The target is a putative zinc finger/helix-turn-helix protein of the YgiT family, from Eubacteriales.

Target sequence, possibly one domain of the protein: MRKITFDKNLRNLRKMYGMSMSDLGKIINVSKQSISKYENGCYPSFHIVTSIAEYFNYSLDDLVYGDIESDPDKDSLKFLNFLDQKLDVLKKEVNLFNKEINLKIDDAKREIFKSVEIKDTNSK

Starting nanobody, numbered sequentially rather than by an antibody scheme: QVQLQESGGGLVQPGGSLRLSCIASGRTFSIGVMGWFRQVPGKERTFVSGIGWSTGITYYVNSVKGRFTISRDRAKNTVYLQMNSLKPEDTAVYYCAAVDKYTNQEYWGQGTQVTVSS

Folding the sequences together gives this model.
Amino acid sequence: MRKITFDKNLRNLRKMYGMSMSDLGKIINVSKQSISKYENGCYPSFHIVTSIAEYFNYSLDDLVYGDIESDPDKDSLKFLNFLDQKLDVLKKEVNLFNKEINLKIDDAKREIFKSVEIKDTNSK
Amino acid sequence: QVQLQESGGGLVQPGGSLRLSCIASGRTFSIGVMGWFRQVPGKERTFVSGIGWSTGITYYVNSVKGRFTISRDRAKNTVYLQMNSLKPEDTAVYYCAAVDKYTNQEYWGQGTQVTVSS
């Protein structure tokens, strides 16, 4: 029989990605205590296992039966793939925020130009 | 079904340059990252450089920073490694590697020999 290593793998993934139990709990919508139980041999529901696998981009087979080490050289491309996706999301959020700021600047310019035009007209 | 094909290896004198290329092909493959590893006989394969496919952000091991440049051509599904100021310690088999964006599945090329010798 294949040995289930999910508890070890979850702990190693969380630590590799620099996450607290609270951080991971917020992401998959469970308590910090639930994460602690999962890392100590209490098996979560299938839905939670699939949510974890999806977040870290691991196959269910690798997550449940694999040997996920905390050595970054052995998993460096998988870690870089995770980083690239998070950075891509962040870049898109910054772009949207920048567009919002530019729209507010354009609005302010229009209000200032209206004030200048009104004063010039009243002068003459 | 995913295939990685390296090219550009060879023999070069110290201080010389080589450019490695790796093309990725496969129907259900979405590139997340691509990169290069190298292996000296009798030692473990080690990371050299990587590039994020969406962001274009590059990563290097300290020993090659400033000498090696990784780049990508998304239209051709190709990654390049420009290797300048080559040293005898850069001698190794260089492997192209890729990770599927969504499945995290790893793929490896067969390797290309780089030899830096006088």

All structures and binding effects here come from computation, not experiment.

## Mutant 1: S54R

S54R is predicted to bind worse than the starting design. The binder's Ser54, in CDR2, hydrogen-bonds through its backbone to the target's Asp84 and rests against Asp88. Arginine looks like a natural partner for these acidic residues, but the mutant yields no reliable model of the complex, so contacts cannot explain the result.

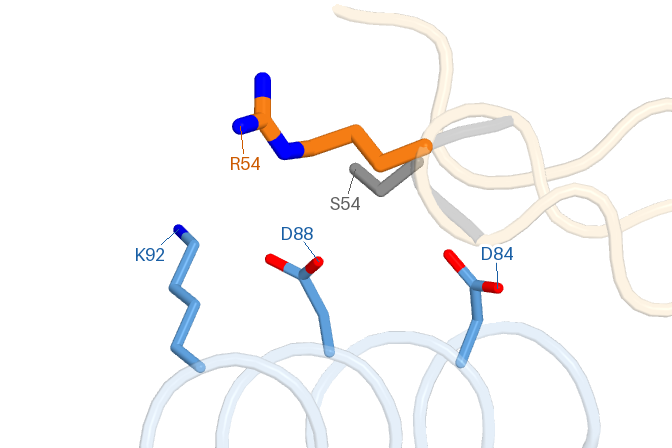
S54R overlaid on the earlier design's pose near target Asp84, Asp88 and Lys92, with the old side chain gray, the new one orange and target residues blue. Dashes in these pictures mark polar contacts in a single prediction; the discussion ignores those that don't recur across predictions.

## Mutant 2: V99W

With V99W, predicted affinity falls. The binder's Val99, in CDR3, sits against Leu77 and Asn81 on a target helix, whereas the tryptophan mutant cannot be placed on the target with confidence. The indole ring may be too large for a space that suits valine.

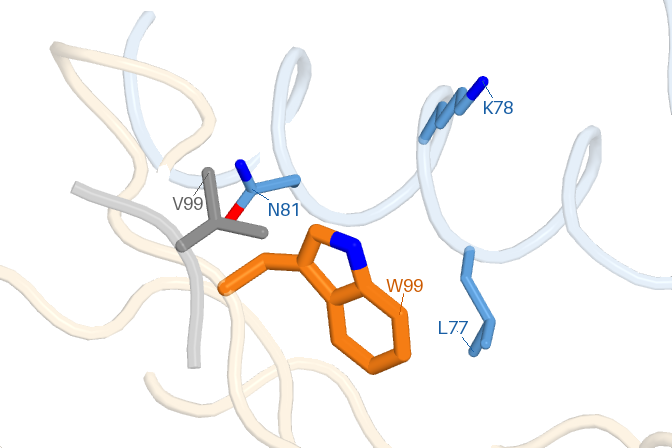
V99W with target Leu77, Lys78 and Asn81.

## Mutant 3: V33T

V33T is predicted to improve binding and becomes the running best. In CDR1, Val33 touches the target's Leu77, Leu80 and Asn81. Threonine keeps these contacts and adds a hydrogen bond to the backbone of Leu77. The binder's Trp53 also gains a backbone hydrogen bond to target Asp84, and its framework Phe47 shifts from Leu80 to Ser76 and Leu77. Threonine probably works because it supplies a hydroxyl while preserving valine's size and branched shape.

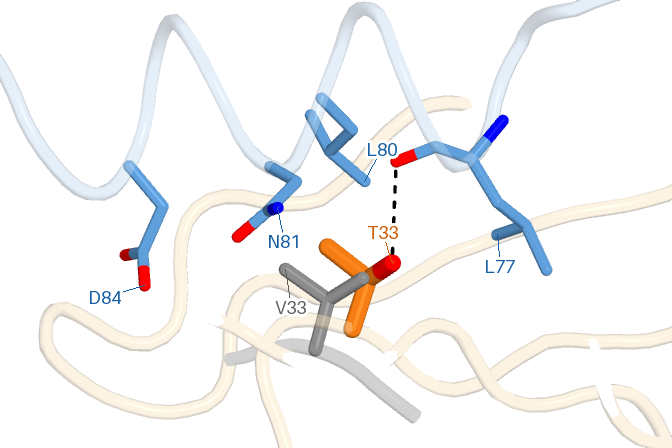
V33T with target Leu77, Leu80, Asn81 and Asp84.

## Mutant 4: I57V

I57V ranks about level with the running best and is not kept. The binder's Ile57, in CDR2, lies against the target's Asp84 and Leu87, and valine reaches the same residues. The extra carbon of isoleucine seems to add little.

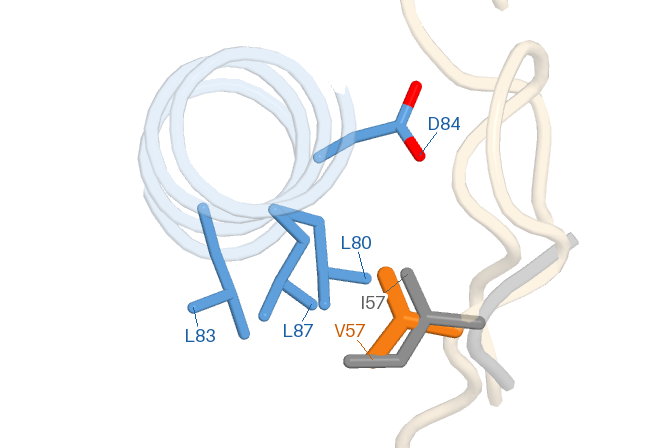
I57V with target Leu80, Leu83, Asp84 and Leu87.

## Mutant 5: Y102D

Predicted affinity is essentially unchanged by Y102D, so tyrosine stays. This CDR3 residue only grazes the target's Asn57, as does the aspartate replacing it. Indifference to trading an aromatic ring for a small acid suggests a peripheral position.

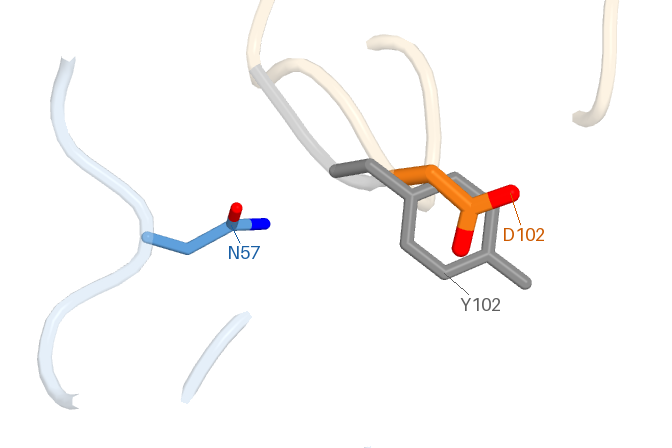
Y102D with target Asn57.

## Mutant 6: S54R+K101A

S54R+K101A is predicted to strengthen binding, and both substitutions join V33T in the running best. In CDR2, Arg54 retains serine's backbone hydrogen bond to target Asp84 and its contact with Asp88. It adds a salt bridge to Asp84, packing against Asp84 and Gln85, and hydrogen bonds to the side chain and backbone of Asn81.

In CDR3, Ala101 keeps lysine's backbone hydrogen bond to Asn81 but gives up Gln85. Further along, the binder's Thr103 meets target Ser59, while Asn104 gains a backbone-to-backbone hydrogen bond with target Asn57 and a contact with Tyr58.

Removing Lys101 may free room near Gln85 and spare the arginine a positive neighbor, which could explain the contrast with mutant 1. However, Thr33 was also absent then, and this mutant alone cannot divide the credit between its substitutions.

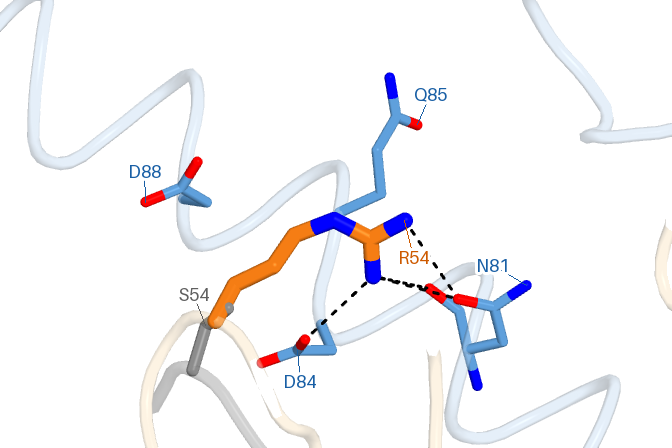
S54R with target Asn81, Asp84, Gln85 and Asp88.

## Mutant 7: G35L

G35L ranks far worse than the running best. Gly35, at the end of the binder's CDR1, makes only slight contact with target Leu77. Leucine might seem a way to build hydrophobic packing there, but no dependable binding mode emerges. There is probably too little room, either at the interface or within the nanobody.

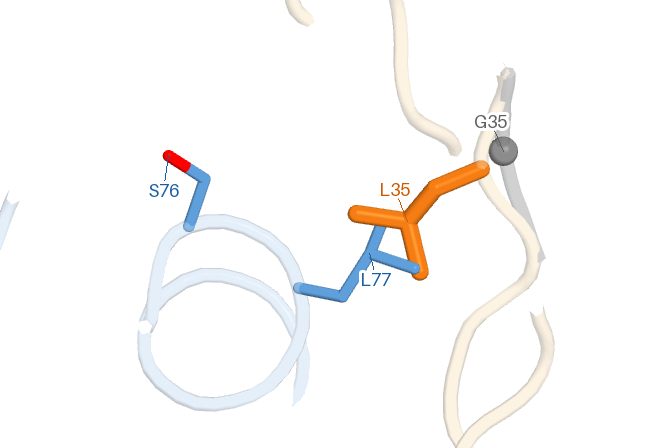
G35L overlaid on the earlier design's pose, with target Ser76 and Leu77.

## Mutant 8: E106D

E106D makes little difference to predicted binding and is set aside. The CDR3 residue Glu106 forms a salt bridge with target Lys78 but also lies near the like-charged Asp75. The shorter aspartate holds no consistent target contact, and the binder's Arg54 loses its hydrogen bond to the Asn81 backbone. Lost attraction and relieved repulsion may roughly cancel.

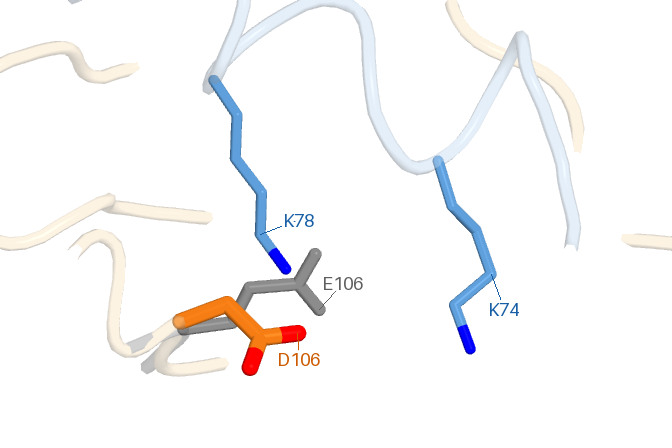
E106D with target Lys74 and Lys78.

## Mutant 9: R54S

The reversion R54S is predicted to weaken binding. Serine keeps the backbone hydrogen bond to target Asp84 and hydrogen-bonds to Asp88, and the binder's Ala101 gains a backbone hydrogen bond to Gln85. These apparently do not make up for arginine's salt bridge and its bonds to Asn81. This mutant isolates position 54: with Thr33 and Ala101 present, arginine itself contributes, and it stays.

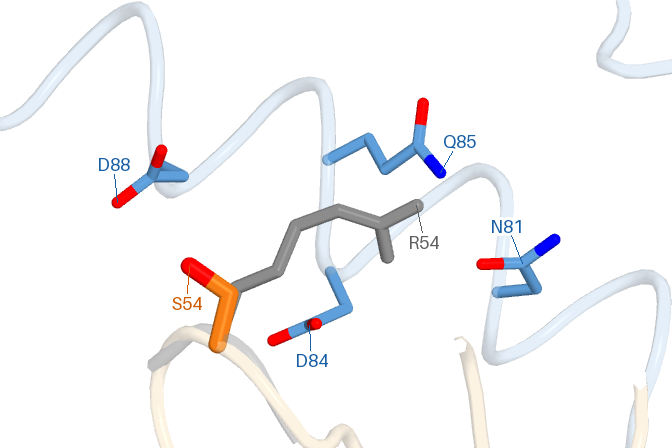
R54S with target Asn81, Asp84, Gln85 and Asp88.

## Mutant 10: T55L

Predicted affinity rises with T55L, which is carried into the running best. Thr55, in CDR2, hydrogen-bonds to target Asp84 through both side chain and backbone, and touches Asp84, Leu87 and Asp88. Leucine keeps the backbone bond and the packing against Leu87 and Asp88, while the binder's Ile57 loses touch with Asp84.

No new contact accounts for the gain. A larger nonpolar side chain may cover Leu87 better, and the hydroxyl may be dispensable now that Arg54 pairs with Asp84.

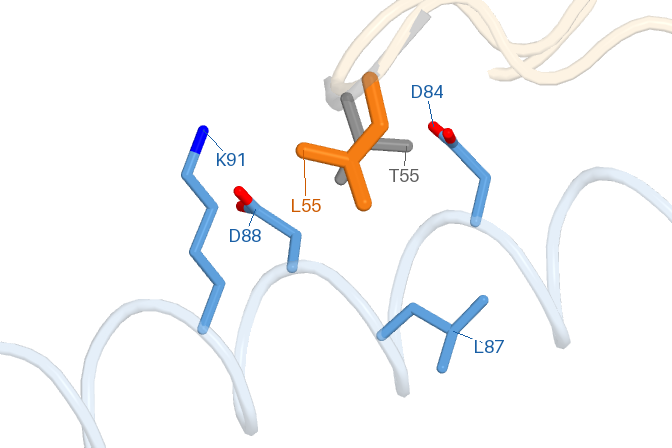
T55L with target Asp84, Leu87, Asp88 and Lys91.

## Mutant 11: A98K

A98K is predicted to impair binding. At the base of CDR3, alanine and lysine alike only brush target Leu77, and the contact changes occur elsewhere. The binder's Thr33 trades its hydrogen bond to the Leu77 backbone for one to Asn81, Tyr59 comes against target Leu80, and Arg54 loses its hydrogen bonds to Asn81. The long, charged side chain may unsettle the surrounding loops without finding a partner of its own.

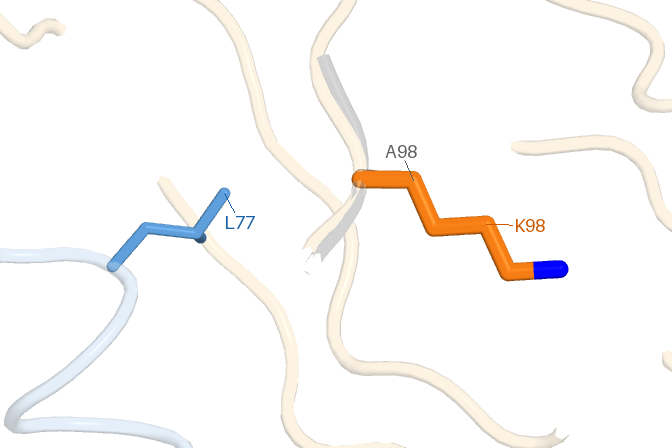
A98K with target Leu77.

## Mutant 12: G52L

G52L is predicted to bind much worse. The binder's Gly52 lies in light contact with target Leu80 and Asp84, just ahead of the CDR2 residues whose backbones bond to Asp84. With leucine, the modelled complex is too uncertain to read. A bulky side chain could hold the loop off the helix or distort a backbone shape that glycine permits.

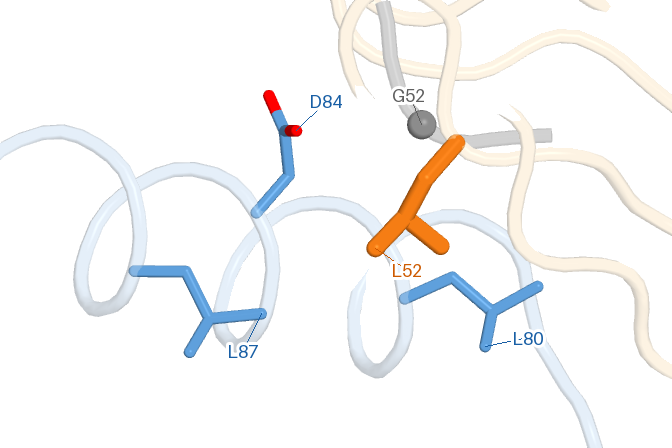
G52L with target Leu80, Asp84 and Leu87.

## Mutant 13: N104D

Predicted affinity falls sharply with N104D. Asn104, in CDR3, links two parts of the target: it hydrogen-bonds to the backbone of Asn57 and touches Tyr58 in a loop, and it contacts Lys78 and hydrogen-bonds to Asn81 on the helix. Aspartate retains only the helix contacts. The binder's Thr103 also leaves target Ser59, and Arg54 loses its bond to the Asn81 backbone.

The two side chains are nearly the same size, but aspartate lacks the amide NH2 that can donate a hydrogen bond to a backbone carbonyl. That loss, together with the new charge, probably releases the target loop.

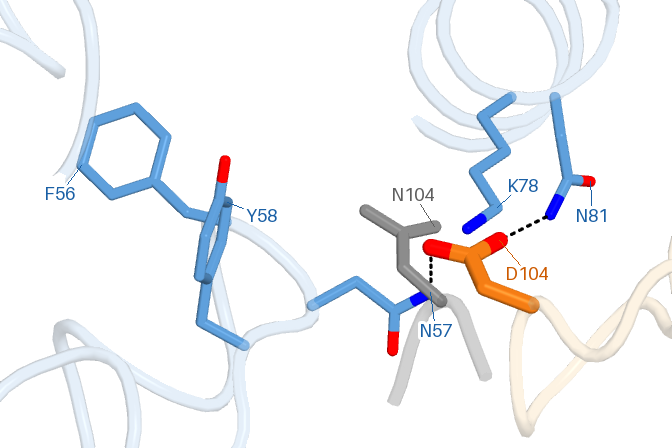
N104D with target Phe56, Asn57, Tyr58, Lys78 and Asn81.

## Mutant 14: G56D

G56D ranks much the same as the running best and is not adopted. Gly56, in CDR2, scarcely reaches target Asp84, and aspartate makes no lasting contact. The new side chain probably points into solvent, which would explain why its charge is tolerated near an acidic patch.

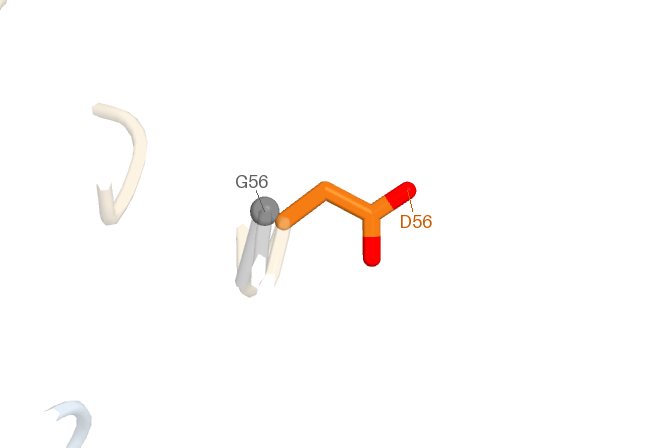
G56D, with no target residue close enough to be drawn.

## Mutant 15: G35F

G35F is predicted to weaken binding greatly. Replacing the CDR1 glycine near target Leu77 with phenylalanine leaves no credible model of the complex. An aromatic ring and a branched leucine thus fare alike here, supporting the inference that the position has no room for bulk.

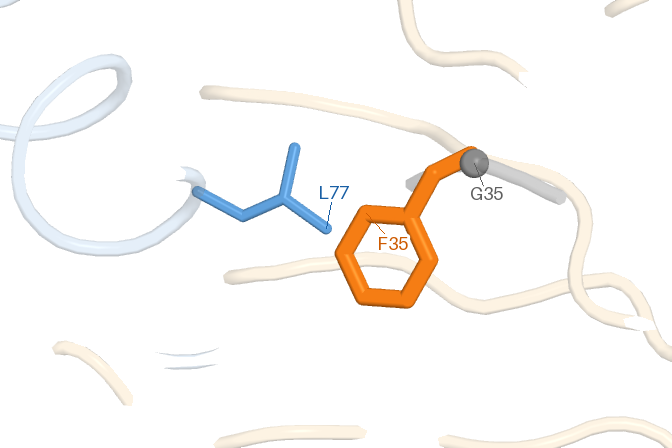
G35F with target Leu77.

## Mutant 16: R54F+T103G

R54F+T103G ranks far below the running best. Phenylalanine cannot reproduce the CDR2 arginine's salt bridge to target Asp84 or its side-chain bonds to Asn81. Glycine removes the CDR3 side chain that touches target Ser59 and may loosen the loop beside Asn104. The mutant has no well-defined placement on the target, and the decline cannot be assigned to either substitution alone.

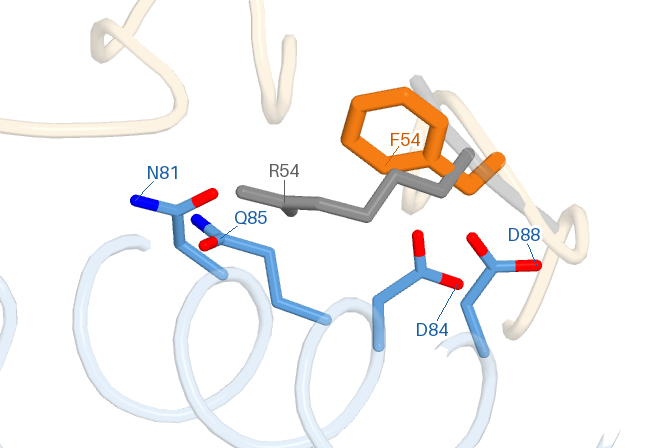
R54F with target Asn81, Asp84, Gln85 and Asp88.

## Mutant 17: R54N

R54N is predicted to bind worse. Asparagine preserves the backbone hydrogen bond to target Asp84 and the contact with Asp88, but loses the salt bridge and the contacts with Asn81 and Gln85. The binder's Leu55 now touches Asp84, and Ala101 gains a backbone bond to Gln85. As with serine, polarity alone seems insufficient without arginine's reach and charge.

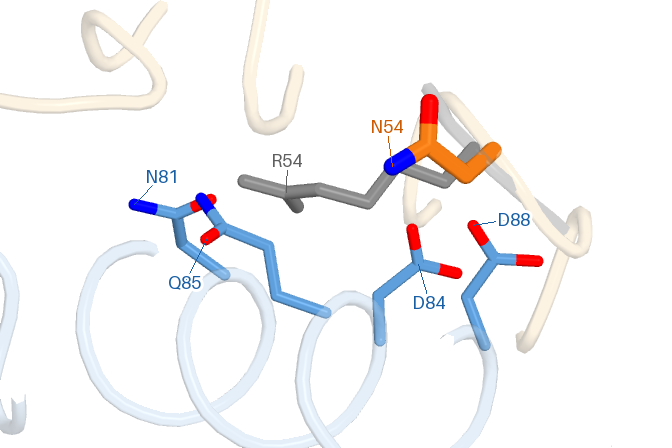
R54N with target Asn81, Asp84, Gln85 and Asp88.

## Mutant 18: D100I

D100I is predicted to impair binding. Asp100, in CDR3, hydrogen-bonds through its backbone to target Asn81, which isoleucine hardly reaches. The binder's Arg54 also loses its bonds to Asn81, and Thr33 no longer packs against Leu77. Since aspartate's contact is through the backbone, its side chain may matter indirectly, by supporting a loop shape that the branched, nonpolar isoleucine disturbs.

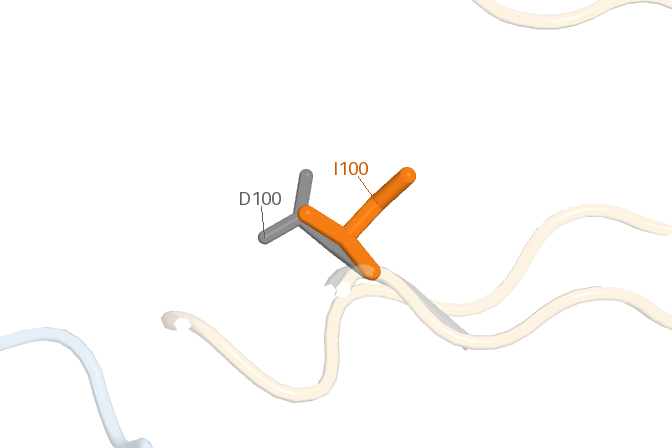
D100I, with no target residue close enough to be drawn.

## The final design and what the target favors

The best design overall is mutant 10, carrying V33T+S54R+T55L+K101A. It is predicted to bind far better than the starting nanobody, and its modelled interface is moderately confident.

Final sequence: QVQLQESGGGLVQPGGSLRLSCIASGRTFSIGTMGWFRQVPGKERTFVSGIGWRLGITYYVNSVKGRFTISRDRAKNTVYLQMNSLKPEDTAVYYCAAVDAYTNQEYWGQGTQVTVSS

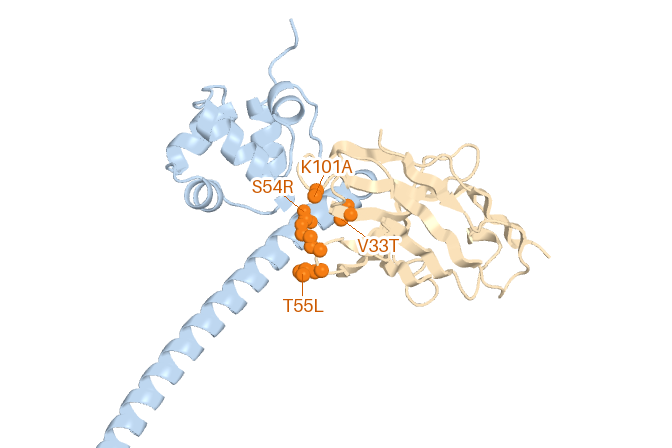
The whole final complex, with the target pale blue, the binder pale orange and the side chains that differ from the start as orange spheres.

The predictions favor a binder that follows the target's helix from Leu77 to Asp88, hydrogen-bonding to Asn81 and Asp84, while also holding the loop from Asn57 to Ser59. Near Leu77 and Leu80, compact side chains suit the binder: threonine at 33, which adds a hydrogen bond, and valine at 99. Near Leu87, nonpolar ones do, with leucine preferred over threonine at 55 and either isoleucine or valine at 57.

Binder position 54 favors arginine's length and positive charge for reaching Asn81 and Asp84, although that benefit is seen only alongside Thr33 and Ala101. Position 104 favors asparagine's neutral amide, which bridges the target's loop and helix. The backbones of binder residues 53 to 55 engage Asp84 and those of 100 and 101 engage Asn81, so the shapes of both loops appear worth preserving.

The predictions argue against bulky replacements for the binder's Gly35, Gly52 and Val99, and against lysine at 98, isoleucine at 100 and aspartate at 104. Binder positions 56, 102 and 106 each accept aspartate with little predicted effect, and appear to contribute less.